# Substitutions in a minibinder against copper chaperone PCu(A)C

The target was the copper chaperone PCu(A)C from Nocardiopsis.

Target sequence: MSVEARNARWGWEKVGATAYVYMELRNTGGRTLSLVSASSPDFTFANLVTTTDEEGERVKAGLDGITVREETVLRPGDRRVQLDAPTRPLAADEAVELVLSMSDGTRLAITAEGETAPS

Starting binder: MSEEERELEELARIVLRELFREAGRPFDEEIFEELLDDMRDFLKVKPYVDREIVRKFLKAMLKIALAQ

A model of the two together, with the target as the first chain:
């Protein structure tokens, strides 16, 4: 309720194997919450990841959580959801279903549109 | 190739041989090479590797690869 997701999009990082999900998260509840995990019936694994600069190199790392402020953006090259090992063949323009789990036990069901889907 | 990479490749080969056998299909080296590559990328964000993660990943990927 106090957290919502908007403009969720997904795309392949490695076709048929690894995908990323991007979105805008809003926290209107006035207290700190974190996104602590994700899942999808369309992929076997989901992880929260980020990419940082370490000594001039871009390094991907897993995250235990993402703090959700009034406006928090998951975006390419930054904090995002990583999905691995699809459970079915997926076209790049298909929608993917996600469930986001928040630190207070709230779960958000969202649909991520394919990056190539008509809008 | 590092010792960890060699150990992962051997584990992946053992697991994938089991999965091909369960599917009733002959082992396919090209599928193995492709899936090993995919799995290495997936495991980059994991603190450690265990056989159950490897099997779960390879089983899901092989199911789709053999559906073609």
């Amino acid at each position: 309720m106090s957290v919502e997701a908007r403009n969720a999009r997904w795309g392949w990082e490695k076709v048929g194997a690894t995908a990323y999900v991007y979105m805008e998260l809003r926290n209107t509840g006035g207290r700190t919450l974190s996104l602590v995990s994700a899942s999808s019936p369309d992929f076997t694994f989901a992880n929260l990841v980020t990419t940082t600069d370490e000594e001039g190199e871009r390094v991907k790392a897993g995250l235990d959580g993402i703090t959700v402020r009034e406006e928090t953006v998951l975006r390419p090259g930054d904090r995002r959801v990583q999905l691995d090992a699809p459970t079915r063949p997926l076209a790049a323009d298909e929608a993917v279903e996600l469930v986001l789990s928040m630190s207070d036990g709230t779960r958000l069901a969202i649909t991520a549109e394919g990056e190539t889907a008509p809008s | 190739m590092s010792e960890e990479e060699r150990e992962l490749e051997e584990l992946a080969r053992i697991v994938l041989r089991e999965l091909f056998r369960e599917a009733g299909r002959p082992f396919d080296e090209e599928i193995f090479e492709e899936l090993l590559d995919d799995m290495r990328d997936f495991l980059k964000v994991k603190p450690y590797v265990d056989r159950e993660i490897v099997r779960k990943f390879l089983k899901a990927m092989l199911k789709i690869a053999l559906a073609q």

All structures and binding effects described here were computed, and none was measured.

Round 1. With F42->E and M61->V, the binder was, by the model's reckoning, far weaker than the incumbent, the best design so far. F42 in helix 2 had rested against target F45 and D84, and M61 in helix 3 against target A17 and A85. The variant could not be placed reliably. A carboxylate near D84 and a shorter side chain at 61 could each have spoiled this largely nonpolar contact.

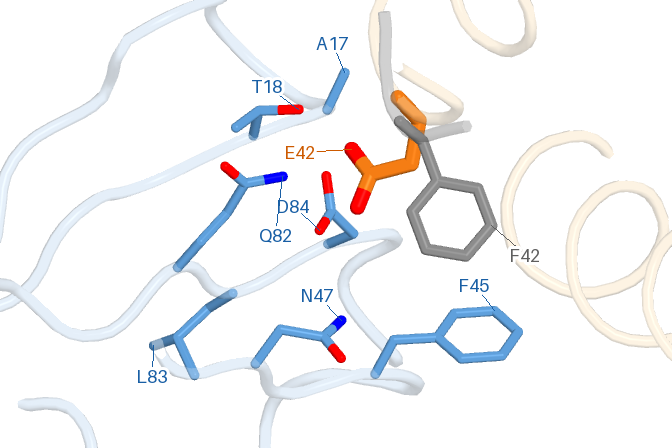
F42->E, overlaid on the earlier design's pose near F45 and D84, with the old side chain gray, the new one orange and target residues blue. Throughout, dashed lines are the polar contacts of just the one model drawn; a bond that most other predictions lack is treated as absent in the text.

Round 2. For V45->L and K46->L, predicted binding deteriorated sharply. Binder L45, in helix 2, met target V49 and K60 as the valine had, and loop position 46 still only grazed target N47. Binder D37 lost its salt bridge to target K14, but these contacts hardly explained so large a drop.

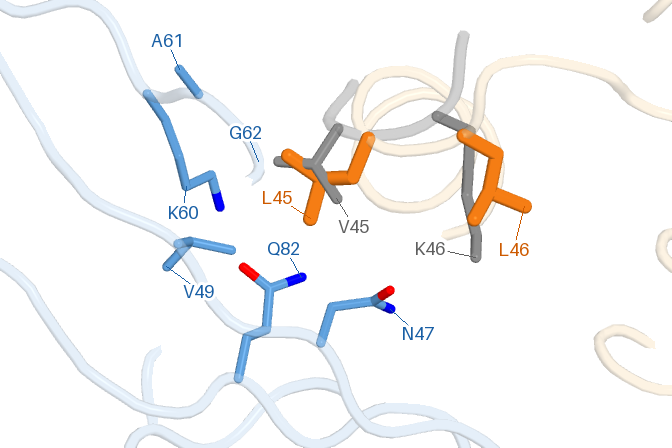
V45->L and K46->L beside target N47, V49 and K60.

Round 3. Once D38->F and A60->W were made, the binder was expected to bind much worse. D38 in helix 2 had lain against target K14 and A17, pairing its charge with K14, while A60 in helix 3 had skimmed target T44, A85 and P86. No dependable pose emerged. Either ring may have been too bulky for a place held by a small residue.

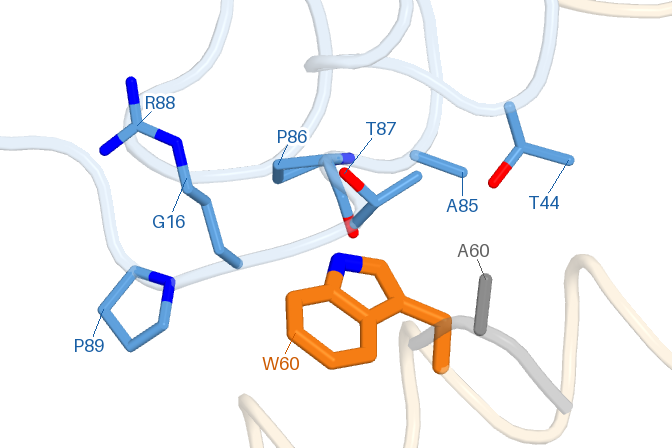
A60->W near target T44, A85 and P86.

Round 4. The binder with D37->E and D38->S underperformed the incumbent in the prediction. E37 in helix 2 kept the salt bridge to target K14 but lost the backbone hydrogen bond. S38 offered K14 a hydrogen bond in place of a salt bridge and no longer leaned on target A17. The looser hold here may have outweighed a new contact between binder V45 and target G62.

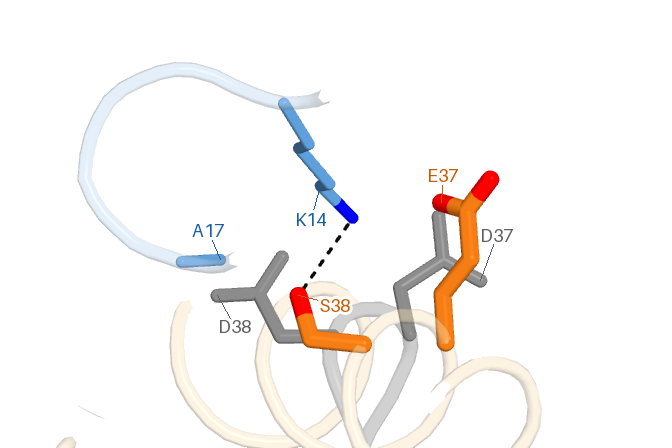
D38->S and D37->E beside target K14 and A17.

Round 5. With F42->W and K56->N, modelled engagement with the target faded markedly. W42 still lay against target F45 and D84, and binder V45 gained target G62. K56 in helix 3 had stretched along target T44 and F45, whereas the shorter N56 only brushed F45. Losing the lysine's long hydrocarbon stem was a plausible cause, though the larger ring at 42 may also have fitted poorly.

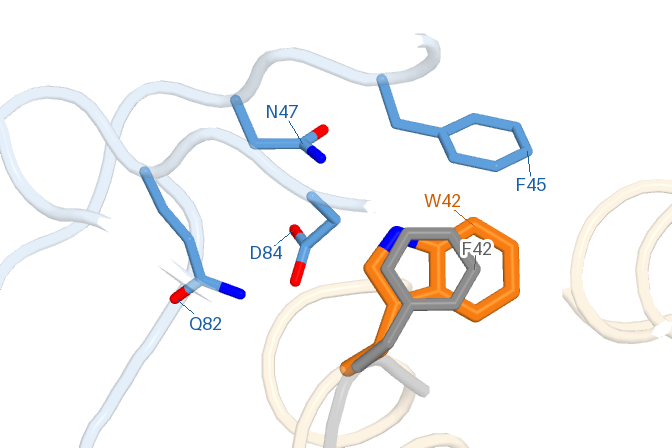
F42->W against target F45 and D84.

Round 6. The D38->P and I64->V variant was computed to be a stronger binder and became the incumbent. P38 gave up the salt bridge but stayed against target K14 and A17, where its compact nonpolar ring may have suited the lysine stem and alanine methyl. V64 in helix 3 kept target R88 and P89 but released P86. Binder D41 settled against target K14 and binder A60 against target T44, while D37 lost its salt bridge and I53 drew back from target F45. Neither substitution could be credited separately.

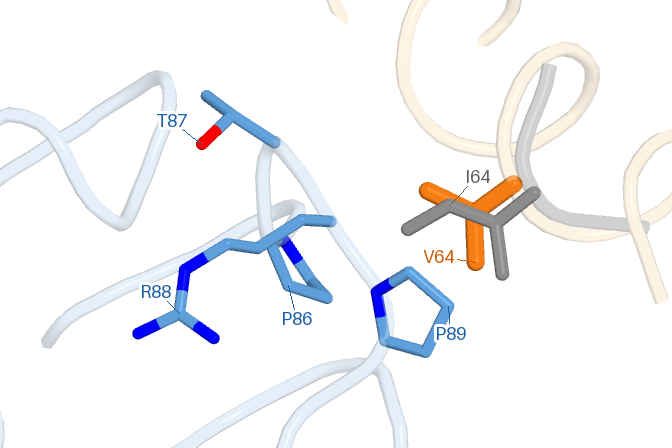
I64->V beside target P86, R88 and P89.

Round 7. For D37->R and K46->F, predicted binding fell steeply. R37, like the aspartate, made only glancing contact with target K14, but it brought like charges together. Binder K46, which in the incumbent hydrogen-bonded to target N47, became a ring that scarcely reached it. Binder I53 regained target F45. Charge repulsion or an exposed hydrophobic loop residue may have been responsible.

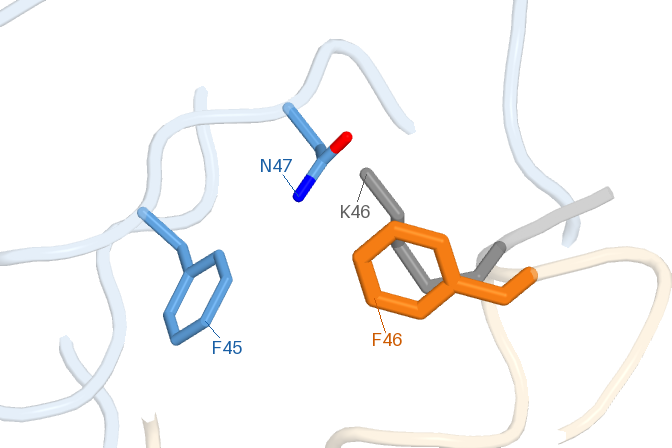
K46->F near target F45 and N47.

Round 8. With L35->F and K46->Q made, the binder was expected to bind better, and both were carried forward. Position 35 in helix 2 had no lasting target contact before or after. Q46 lost the hydrogen bond to target N47, and binder D41 lay less closely against target K14. The contacts did not explain the gain, though F35 might have firmed up the binder's own fold. The hydrogen bond at 46 appeared dispensable.

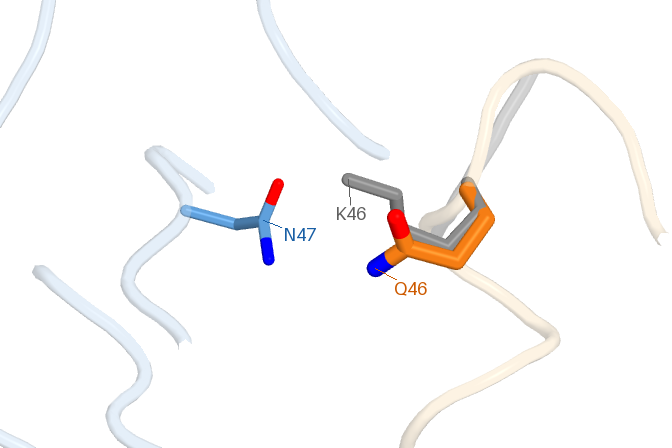
K46->Q beside target N47.

Round 9. The binder with V45->I and F57->N fell far short of the incumbent in the calculation. Binder V45 had nestled among target N47, V49, K60 and G62, and F57 in helix 3 had covered target F45 and A85. The variant's placement was uncertain. Exchanging an aromatic ring for a small amide probably removed useful nonpolar surface, although isoleucine may also have crowded the valine's site.

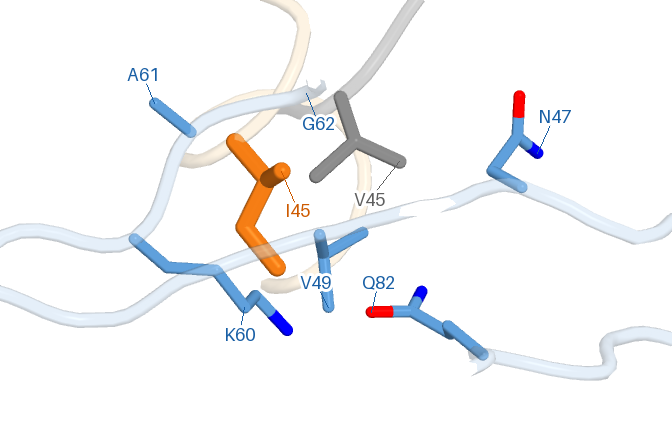
V45->I, overlaid on the earlier design's pose, among target N47, V49, K60 and G62.

Round 10. With A23->F and I53->V, engagement likely remained steady, according to the model, and the incumbent stayed. Position 23 in helix 1 made no sustained target contact, and position 53 in helix 3 only skirted target F45 with either side chain. Both seemed too peripheral to matter much.

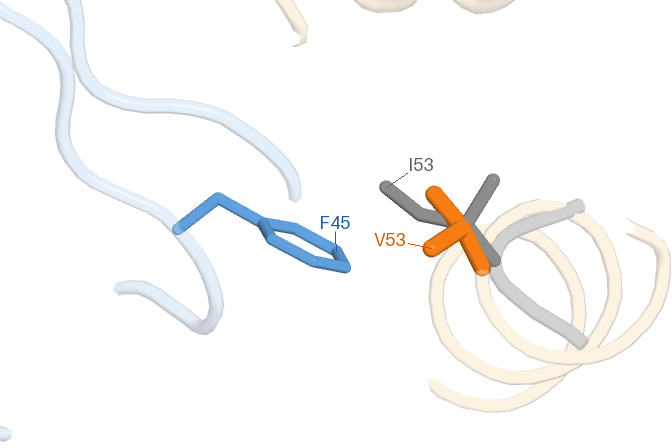
I53->V near target F45.

Round 11. The D37->A and P38->M variant was, by the model's reckoning, weaker than the incumbent. A37 lost its faint contact with target K14, and M38 touched target A17 but no longer K14. Binder A60 and V64 came away from target T44 and T87, respectively, while D41 closed on target K14 and I53 on target F45. Leaving K14 without a partner at either 37 or 38 may have contributed.

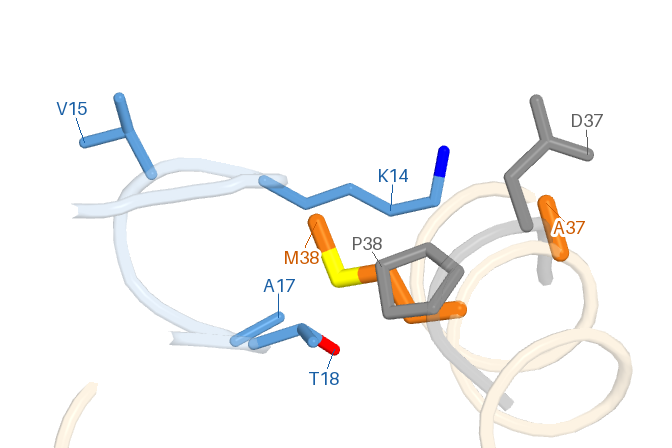
P38->M and D37->A near target K14 and A17.

Round 12. For P38->S and M39->L, predicted binding was essentially unchanged, and neither was kept. S38 replaced the proline's contacts with a hydrogen bond to target K14, and binder D37 recovered its salt bridge there, perhaps in compensation. Position 39 in helix 2 stayed clear of the target. Binder I53 gained target F45 as A60 lost target T44. Serine at 38, part of the weaker pair in round 4, was thus tolerated in this setting.

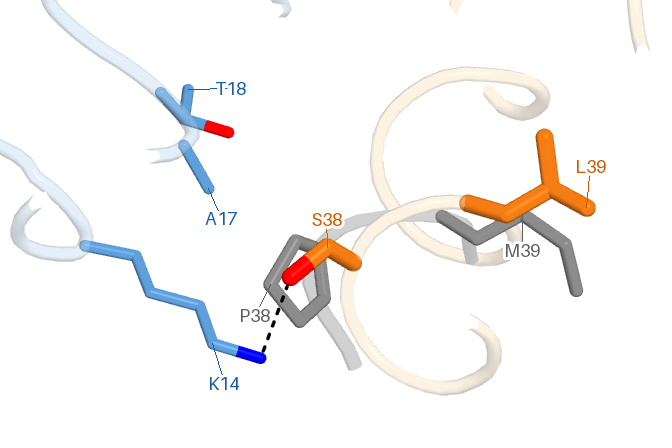
P38->S and M39->L near target K14 and A17.

Round 13. With E34->D and D37->E made, the binder was expected to bind about equally well, so the incumbent stood. Position 34 in helix 2 had no steady partner on the target. The longer E37 reached far enough to lie against target K14, with no evident benefit. Both substitutions preserved charge, which may explain the tolerance.

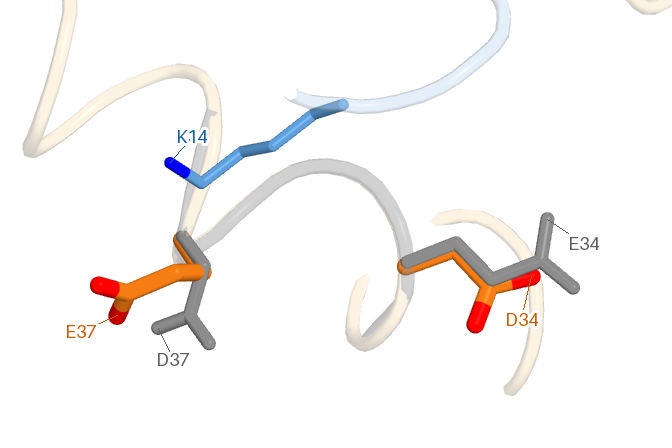
D37->E and E34->D near target K14.

Round 14. The binder with F42->K and F57->E badly underperformed the incumbent in the prediction. Both binder rings had pressed on target F45, with F42 also meeting D84 and F57 meeting A85. The model found no convincing arrangement for the variant. Charged groups were presumably poor covers for that aromatic patch, even with a lysine available to pair with D84.

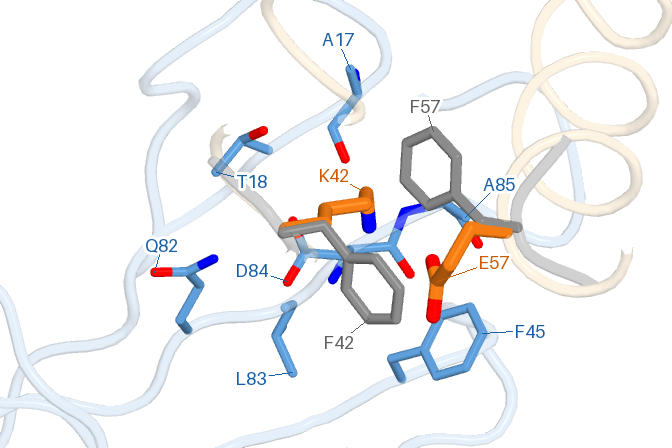
F42->K and F57->E, overlaid on the earlier design's pose, near target F45, D84 and A85.

Round 15. With F42->L and M61->L, modelled engagement faded. L42 retained target F45 and D84, and L61 retained target A17 and A85. Binder D37 gained target K14, and Q46 met target F45 and hydrogen-bonded to N47, while V64 lost target T87. Since the substituted positions kept their partners, the leucines may simply have matched the surface less well than a flat ring and a flexible methionine.

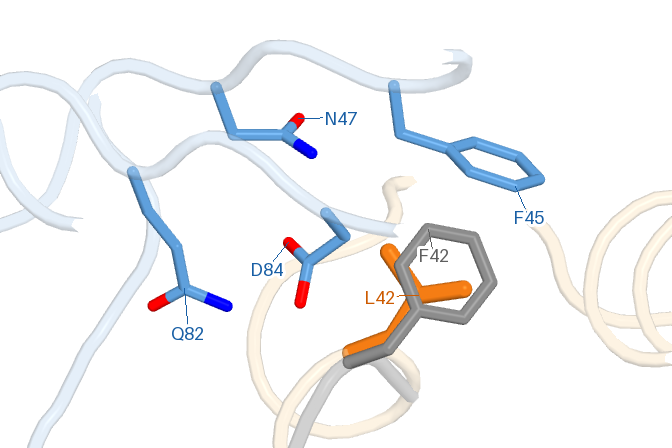
F42->L against target F45 and D84.

Round 16. The P38->E and K56->M variant was computed to be about as good as the incumbent and was not adopted. E38 touched target A17 without pairing with K14. M56 lay along target T44 and F45 as the lysine had, suggesting that length mattered more than charge there. Binder Q46 hydrogen-bonded to target N47 and I53 gained target F45, while A60 and V64 lost target T44 and T87.

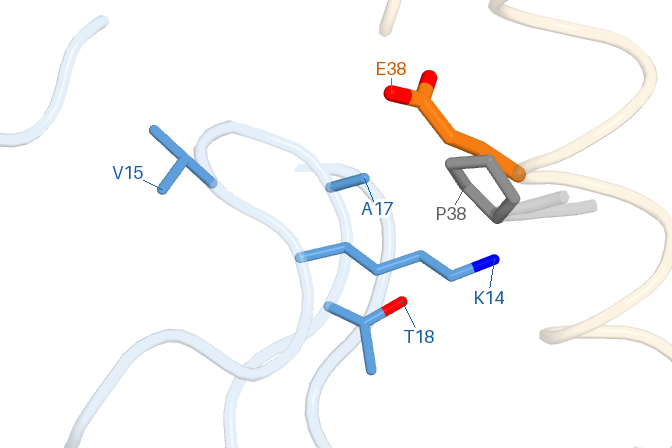
P38->E near target K14 and A17.

The best design overall came from round 8. It carried L35->F, D38->P, K46->Q and I64->V, had a confidently modelled interface, and was predicted to bind better than the start.

Final binder: MSEEERELEELARIVLRELFREAGRPFDEEIFEEFLDPMRDFLKVQPYVDREIVRKFLKAMLKVALAQ

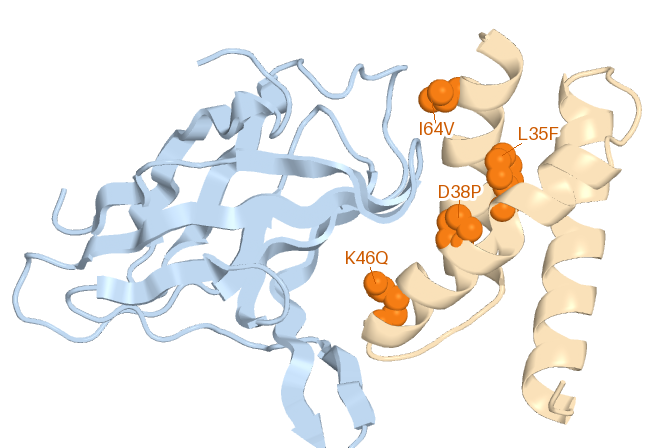
The final complex, with the target pale blue, the binder pale orange and side chains that differ from the start as orange spheres.

The predictions favored a largely nonpolar face on helices 2 and 3, centered on target F45 and A85, although paired substitutions left each position's role an inference. Phenylalanine at binder 42 and 57, methionine at 61 and valine at 45 looked worth preserving, since every variant that altered them was predicted to be weaker. Position 56 appeared to need a long side chain, lysine or methionine, along target T44 and F45. Small A60 sat against target T44, V64 against target T87 to P89, and Q68 against P89.

At target K14, the favored design combined a salt bridge from binder D41, which was never varied, with proline at 38. Serine or glutamate at 38 also appeared in variants that matched it. The predictions leaned toward an acidic residue at 37 and a polar one at 46. They argued against charges at 42 or 57, large rings at 38 or 60, arginine at 37 and hydrophobic residues at 46, and extra polar contacts alone did not signal stronger predicted binding.